The starting design is a nanobody modelled against a bacterial YCII-related domain-containing protein, where it sits across a mostly helical surface. All structures and binding outcomes here are computational estimates, and none has been measured.

Target: MSEKSAEVEAIKSKMLKKSYYLMFRNVVDGSRVPDLMLDHYQWLINLEKQGKVFASGPMFDKEGEKSAGITVFSTETWEEAEALAADDPFCASGAMEFSLKRWQINEGRINIAVDFSDSTFSIA

Starting nanobody: QVQLQESGGGLVQPGGSLRLSCAASGTISIKYAMGWYRQAPGKERELVASIIRSGRTYYAESVEGRFTISRDNVKNTLYLQMNSLKPEDTAMYYCRDFVYKSWGQGTQVTVSS

The predicted pose of the binder on its target:
């Protein structure tokens, strides 16, 4: 075994290694999307309040063109993430289809400021 | 082997009604997102109706107001009530599980005068 391989394993052993499930959507019939937008946001916000969504939002290309968004589930299992994803109004209506990947967070930093005077916060 | 099994298709006159059933077995539970698709000869398979875990339903514009998706959790069975049938509803109808993405074998509906 190489010294560099052993050093890599030592670094990896200290990492967070917290897994999330990334839901990717592909548009199938974009004409239905505007009528489903409210249902889609209500679905997301409900799951967020249950602690099932870590993050979600649209993606944009270099030209600023919006594409279907990513939703990051914080479920314990892949199977739970699949069940939640199948309920997305965009996907259940046939307007979009989805795929999942497990994403393991190893590195990162979150800074949070909380203002007690009005119970607001900011993330930097 | 077979985890979704459709039944209830047949020949019916325009304006008639049929109720399709889809019995689920094995690991498939109809309490999760489920749907009905159809495929007419020479056409692509299209979503007709779906129902998600919360009970909210979605329909293709061509069938809205005429078709109703429902389920019976005790029997683990999905239904499609089809009213006011038209010749353009003629197709093979398939049940689909959205979680495992499984398909049934299909049941033929033929609407002809």
């Amino acid at each position: 075994m190489s010294e560099k391989s052993a050093e890599v394993e030592a670094i990896k052993s200290k990492m967070l290694k917290k897994s999330y499930y990334l839901m990717f959507r592909n548009v199938v019939d974009g004409s239905r999307v505007p009528d489903l937008m409210l249902d889609h946001y209500q679905w997301l916000i409900n799951l967020e309040k249950q602690g099932k969504v870590f993050a979600s939002g649209p993606m944009f290309d270099k030209e600023g063109e919006k594409s279907a968004g990513i939703t990051v589930f914080s479920t314990e299992t892949w199977e739970e993430a699949e069940a939640l994803a199948a309920d997305d109004p965009f996907c259940a209506s046939g307007a979009m289809e989805f795929s999942l990947k497990r994403w393991q967070i190893n590195e990162g930093r979150i800074n949070i400021a909380v203002d007690f005077s009005d119970s607001t916060f900011s993330i930097a | 082997q077979v985890q979704l099994q459709e039944s209830g298709g047949g020949l019916v006159q325009p304006g008639g009604s049929l109720r399709l059933s889809c019995a689920a077995s094995g690991t498939i539970s109809i309490k999760y997102a489920m749907g009905w698709y159809r495929q007419a000869p020479g056409k692509e398979r299209e979503l007709v109706a779906s129902i998600i875990r919360s009970g909210r339903t979605y329909y293709a514009e061509s069938v809205e107001g005429r078709f109703t998706i429902s389920r019976d959790n005790v029997k683990n069975t999905l239904y499609l009530q089809m009213n006011s049938l038209k010749p353009e509803d003629t197709a093979m109808y398939y049940c689909r599980d959205f979680v495992y993405k499984s398909w049934g074998q299909g049941t033929q509906v033929t609407v002809s005068s």

Numbering runs sequentially along each chain, without an antibody scheme. In the nanobody's CDR1, Tyr32 and Ala33 rest on target Ala83 and Ala86, while framework Leu47 meets target Ser93. In CDR2, Ser50 hydrogen-bonds to the backbone of target Ala92, Ile52 and the Arg53 backbone engage target Asp87, and Arg56 and Tyr58 both reach target Asp39. In CDR3, Phe98 lies against target Ala92, Val99 covers target Glu82 and Ala83, and Lys101 meets the target's own Phe98.

Every swap is in the nanobody. Each mutant is made from, and compared with, the parent sequence, meaning the best design so far.

Q: What does Ser50→His/Arg53→Tyr do?

A: This mutant is predicted to bind far worse and has no reliable pose. Both original residues made hydrogen bonds, Ser50 to the backbone of target Ala92 and Arg53, through its own backbone, to target Asp87. A histidine ring may not fit where serine did, though either swap could be responsible.

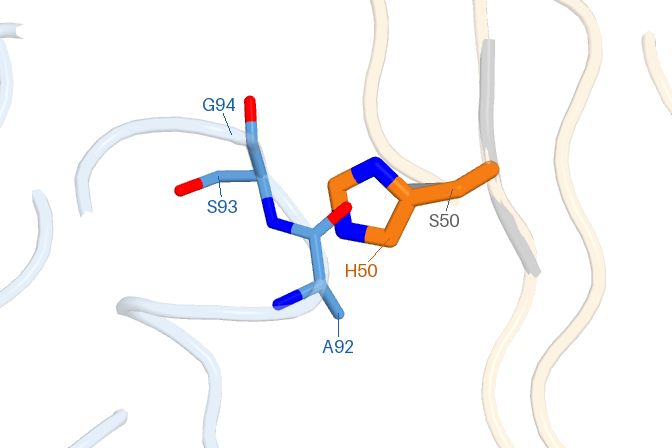
Ser50→His is laid onto the parent's pose near target Ala92, Ser93 and Gly94, with the old side chain gray, the new one orange and target residues blue. Here and below, any dashes link polar atoms that lie close in one sampled model; the text counts only contacts that most of the models share.

Q: How does Arg53→Ser/Phe98→Leu fare?

A: It is predicted to bind better and becomes the parent sequence. Ser53 keeps the backbone hydrogen bond to target Asp87 and adds another, as suits a hydroxyl beside a carboxylate. Leu98 gives up the contact with target Ala92 and only grazes target Ala86 and Phe98. Nearby, Val99 now reaches target Ala86, and Tyr100 settles against target Glu82. The added bond plausibly helps, but the swaps are not tested apart.

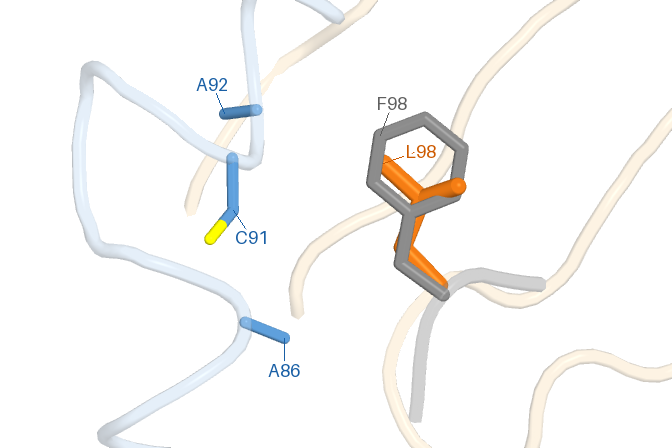
Phe98→Leu is shown with target Ala86, Cys91 and Ala92.

Q: What follows from Val99→Leu?

A: Predicted binding is far worse. Leucine still meets target Glu82 and Ala83 but loses Ala86, and the nanobody's Tyr100 slips off target Glu82. The longer side chain probably cannot nestle as closely against this helix.

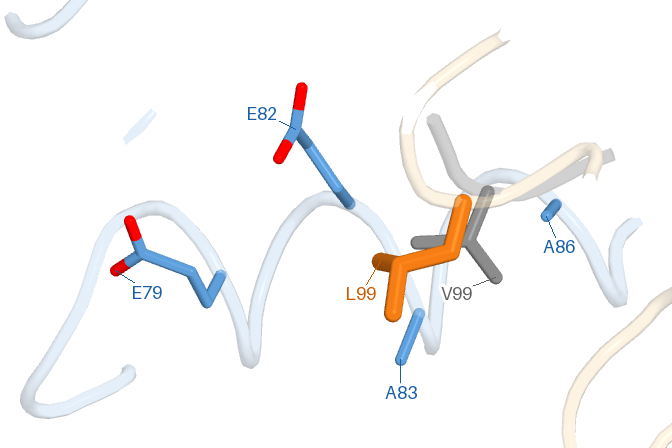
Val99→Leu is shown with target Glu79, Glu82, Ala83 and Ala86.

Q: What happens with Ser50→Val/Lys101→Gln?

A: The pair is predicted to bind far worse, and its placement is uncertain. Valine has no hydroxyl to offer the backbone of target Ala92. Glutamine replaces a lysine that both lay against target Phe98 and bonded to its backbone. Either change could matter.

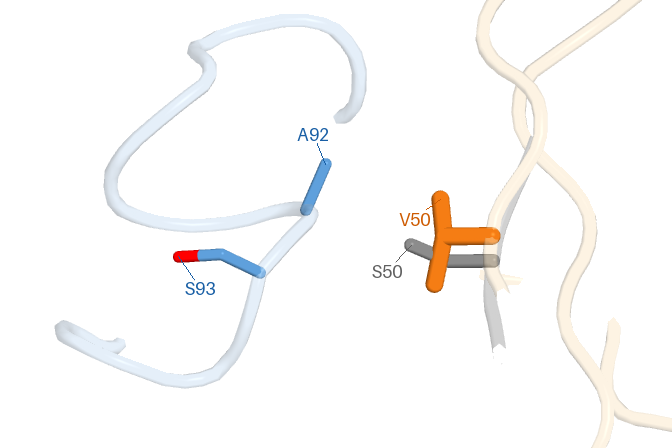
Ser50→Val is shown with target Ala92 and Ser93.

Q: What is the effect of Tyr32→Leu/Ser53→Val?

A: This mutant is expected to bind far worse. Leu32 only brushes target Ala83, where the tyrosine ring rested. Val53 lies against target Asp87 and keeps the backbone bond, but cannot make serine's additional one. In CDR3, Val99 loses target Ala86 and Tyr100 loses target Glu82, so the cost may be spread over several sites.

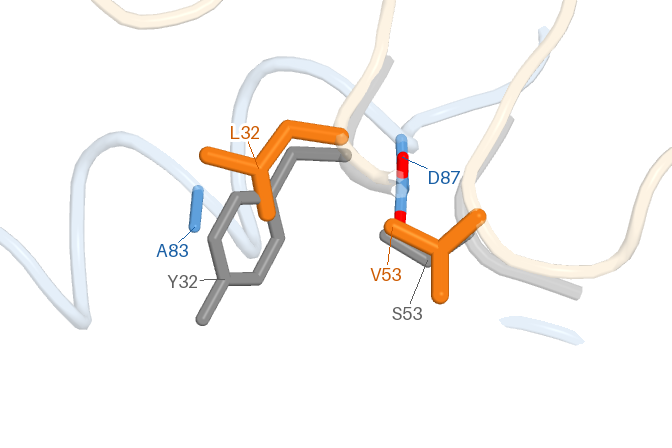
Tyr32→Leu and Ser53→Val are shown with target Ala83 and Asp87.

Q: How does Ser50→Thr/Tyr58→Lys compare with the parent sequence?

A: It is predicted to bind far worse, with no dependable pose. Threonine keeps a hydroxyl but adds a methyl group beside target Ala92. Lysine removes a ring that spanned target Leu36, Pro89, Ala92 and Ser93 and hydrogen-bonded to Asp39. Crowding and lost coverage are both possible causes.

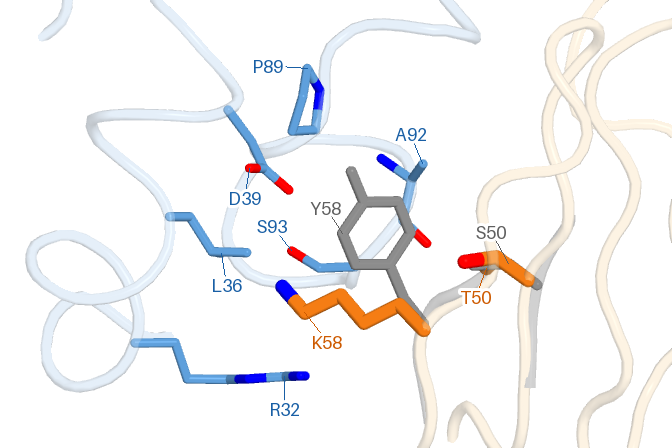
Ser50→Thr and Tyr58→Lys are laid onto the parent's pose near target Leu36, Asp39, Pro89, Ala92 and Ser93.

Q: What comes of Arg56→Asn/Val99→Ile?

A: The mutant is predicted to bind worse. Short, neutral Asn56 scarcely reaches target Asp39, so arginine's salt bridge is gone. Ile99, like leucine before it, keeps target Glu82 and Ala83 but misses Ala86. The nanobody's Tyr100 and Lys101 also let go of target Glu82 and Phe98, suggesting that CDR3 sits less snugly.

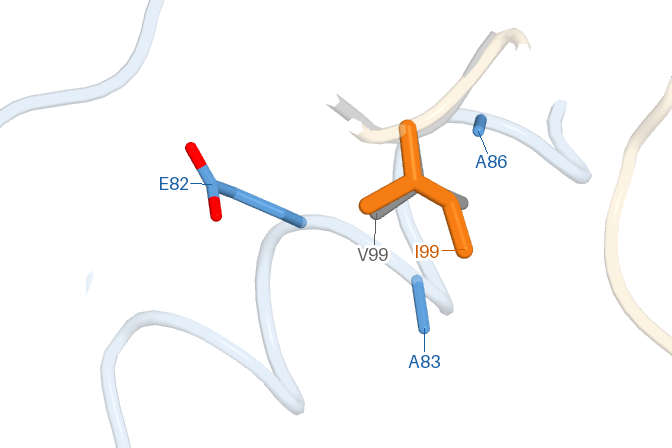
Val99→Ile is shown with target Glu82, Ala83 and Ala86.

Q: What about Val99→Thr/Lys101→Glu?

A: Binding is predicted to be far worse. Threonine is about valine's size but more polar, and it keeps target Glu82 while losing both alanines. Glu101 reverses lysine's charge and makes no lasting contact, leaving target Phe98 unengaged. Nanobody Tyr32 and Tyr100 lose their contacts too. An added negative charge may suit this acidic surface poorly, although its effect is not isolated.

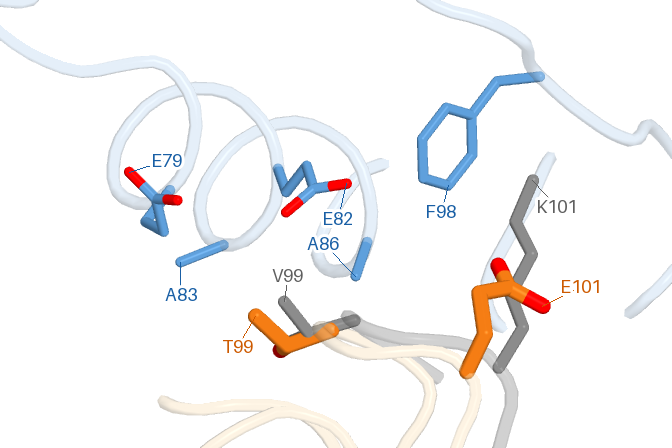
Val99→Thr and Lys101→Glu are shown with target Glu82, Ala83, Ala86 and Phe98.

Q: What does Ser53→Val do on its own?

A: It is predicted to bind far worse. The backbone bond to target Asp87 survives, but a nonpolar group now faces the carboxylate in place of a hydrogen-bonding hydroxyl. Nanobody Tyr100 also leaves target Glu82. This swap is costly even with Tyr32 intact, which suggests that serine's extra bond matters.

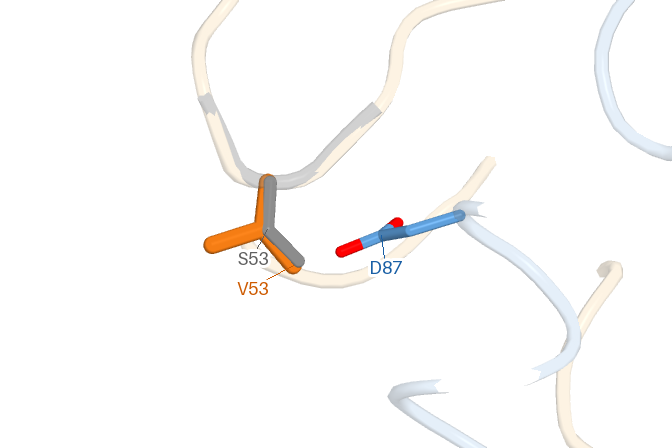
Ser53→Val is shown with target Asp87.

Q: How does Tyr100→Leu/Lys101→Thr turn out?

A: The prediction is that it binds worse. Neither new residue stays in touch with the target, whereas tyrosine reached target Glu82 and lysine held target Phe98. Nanobody Val99 also loses target Ala86. The shorter side chains may fall short of their partners.

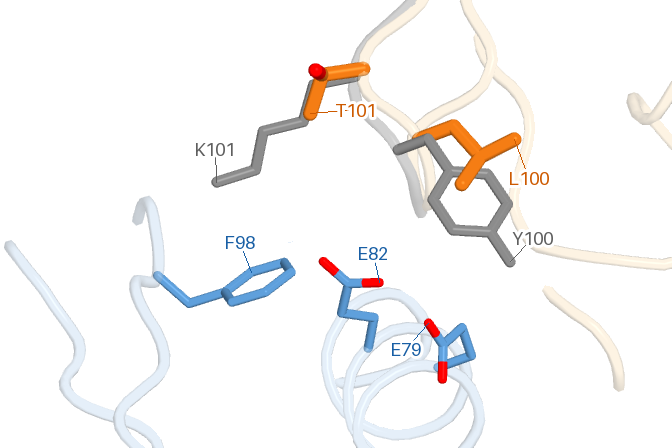
Tyr100→Leu and Lys101→Thr are shown with target Glu79, Glu82 and Phe98.

Q: What results from Ala33→Thr?

A: This swap is predicted to bind worse. Thr33 keeps the contact with target Ala86 and gains a hydrogen bond to target Asp87. However, Val99 loses target Ala86, Tyr100 loses target Glu82, and Lys101 loses its bond to the target backbone. The extra bulk may displace CDR3, costing more than the new bond is worth.

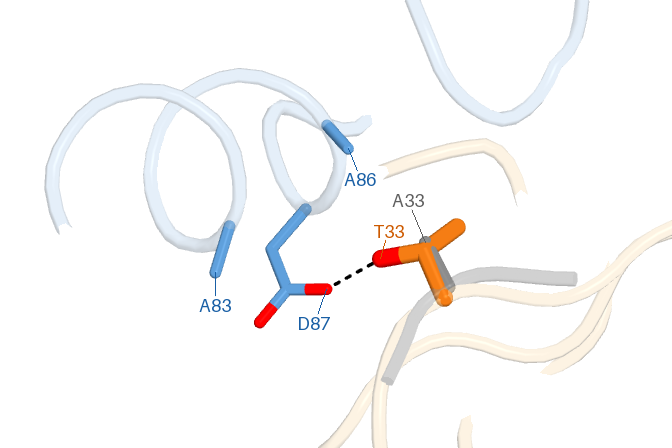
Ala33→Thr is shown with target Ala83, Ala86 and Asp87.

Q: Where does Ser53→Asp/Tyr100→Ile stand?

A: It is predicted to bind far worse. Asp53 replaces the hydrogen bonds to target Asp87 with a nearby negative charge, which probably repels it. Ile100 only skims target Glu82, and nanobody Tyr58 loses its bond to target Asp39. Repulsion is a likely contributor, though both swaps may play a part.

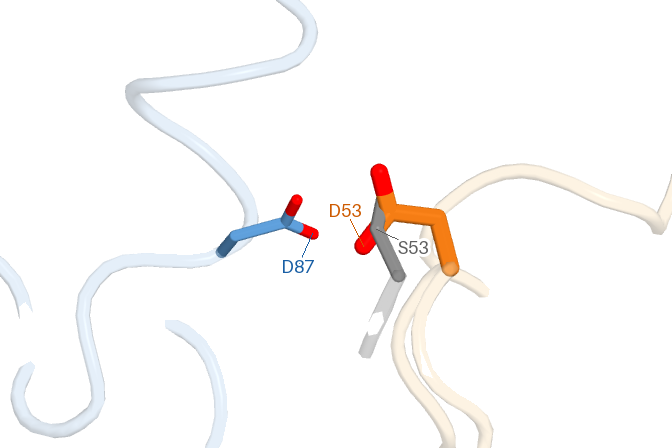
Ser53→Asp is shown with target Asp87.

Q: What does Ser50→Arg change?

A: Predicted binding is far worse, and the nanobody no longer has a well-defined position. With only one swap, the result traces to this site. Serine's short reach to the backbone of target Ala92 suggests a tight space that a long, charged arginine cannot occupy.

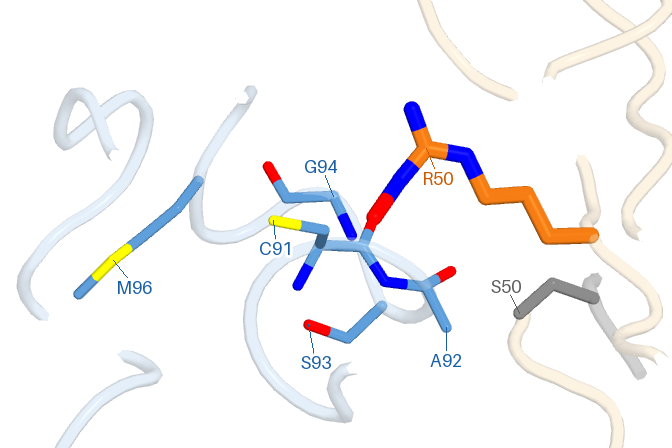
Ser50→Arg is shown with target Cys91, Ala92, Ser93, Gly94 and Met96.

Q: What is the outcome of Ser50→Met/Tyr58→Arg?

A: This pair is predicted to bind far worse, again without a trustworthy pose. Methionine is larger than serine and lacks its hydroxyl, while arginine replaces the ring covering target Leu36 and Pro89. The swaps cannot be separated, but every replacement of Ser50 so far has come with an uncertain pose.

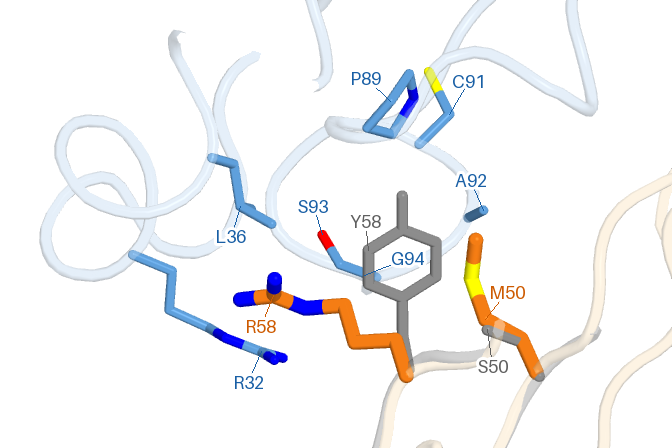
Ser50→Met and Tyr58→Arg are laid onto the parent's pose near target Leu36, Pro89, Ala92 and Ser93.

Q: How does Val99→Pro fare?

A: The mutant is predicted to bind better and becomes the parent sequence. Proline meets target Glu82, Ala83 and Ala86 just as valine did, so the contacts alone do not explain the gain. Its compact, nonpolar ring restricts the backbone and may hold CDR3 in a suitable shape. In this parent, Tyr100 only grazes target Glu82.

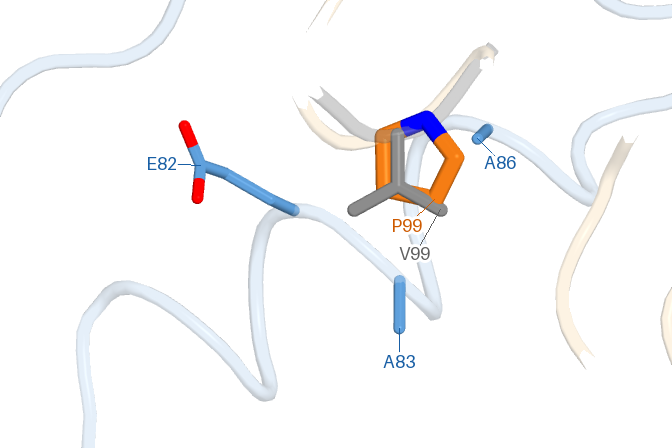
Val99→Pro is shown with target Glu82, Ala83 and Ala86.

Q: What happens with Tyr58→Ile/Tyr100→Arg?

A: It is predicted to bind about as well, and the parent sequence stays. Ile58 keeps target Ala92 and Ser93 but gives up Leu36, Pro89 and the bond to Asp39. Arg100, like tyrosine, only brushes target Glu82. Either the lost contacts are dispensable or arginine's positive charge offsets their loss.

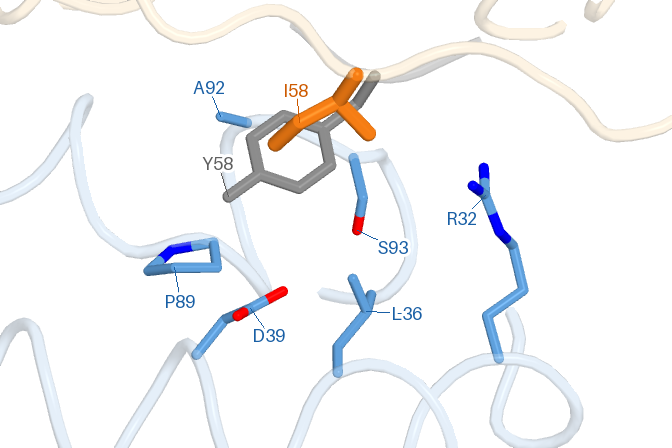
Tyr58→Ile is shown with target Leu36, Asp39, Pro89, Ala92 and Ser93.

Q: What follows from Ile30→Val/Tyr100→Gln?

A: Binding is predicted to be better, and both swaps enter the parent sequence. Position 30 has no lasting target contact before or after, and Gln100 touches target Glu82 as lightly as tyrosine did. The contacts do not explain the improvement, and neither swap can be credited alone.

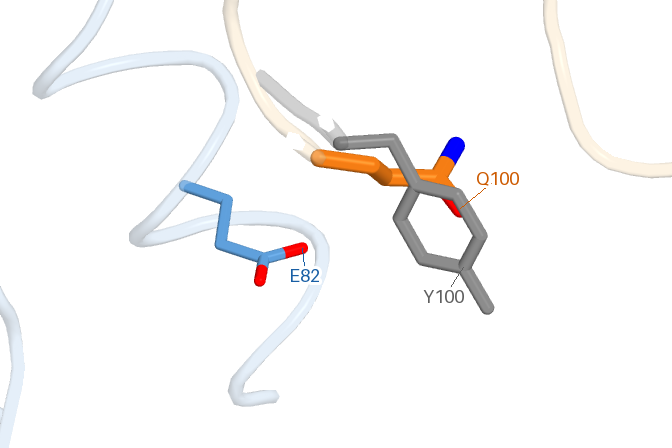
Tyr100→Gln is shown with target Glu82.

Q: What does Ser53→Asp/Lys101→Pro do?

A: It is predicted to bind far worse and cannot be placed reliably. Aspartate again puts a negative charge where serine bonded to target Asp87. Proline lacks both a backbone NH and lysine's long side chain, so it is unlikely to preserve the hold on target Phe98. Either could unsettle the interface.

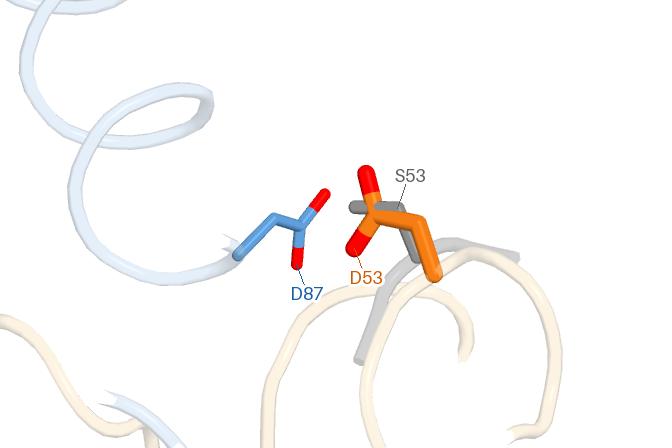
Ser53→Asp is shown with target Asp87.

The best design overall carries Ile30→Val/Arg53→Ser/Phe98→Leu/Val99→Pro/Tyr100→Gln. It is predicted to bind far better than the starting design, and its interface is modelled with confidence.

Final nanobody: QVQLQESGGGLVQPGGSLRLSCAASGTISVKYAMGWYRQAPGKERELVASIISSGRTYYAESVEGRFTISRDNVKNTLYLQMNSLKPEDTAMYYCRDLPQKSWGQGTQVTVSS

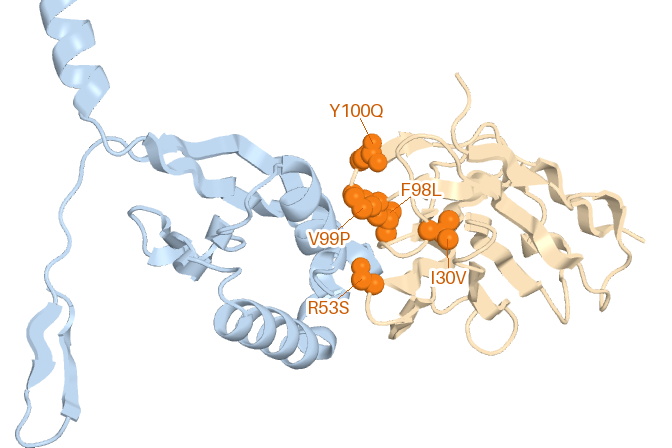
The final complex shows the target in pale blue and the nanobody in pale orange, with side chains that differ from the start as orange spheres.

Against this target, the predictions favor small side chains where the nanobody presses against the helices. Position 50 does best as serine, bonded to the backbone of target Ala92. Position 53 favors serine too, as a hydrogen-bond partner for target Asp87. Position 99 favors a compact, nonpolar residue over target Glu82, Ala83 and Ala86, with proline ahead of valine, and position 33 favors alanine over threonine.

Around these, the preferred design keeps Tyr32 on target Ala83, the Arg56 salt bridge to target Asp39, and Lys101 against target Phe98, although each was changed only alongside another swap. Tyr58 covers a broad patch but may be replaceable, and position 100 accommodates polar glutamine. Leu47 and Ile52 remain in contact but are untested.

The predictions argue against added bulk at positions 33, 50 and 99, against a nonpolar or acidic side chain at position 53, and against gaining a hydrogen bond at the expense of CDR3's fit.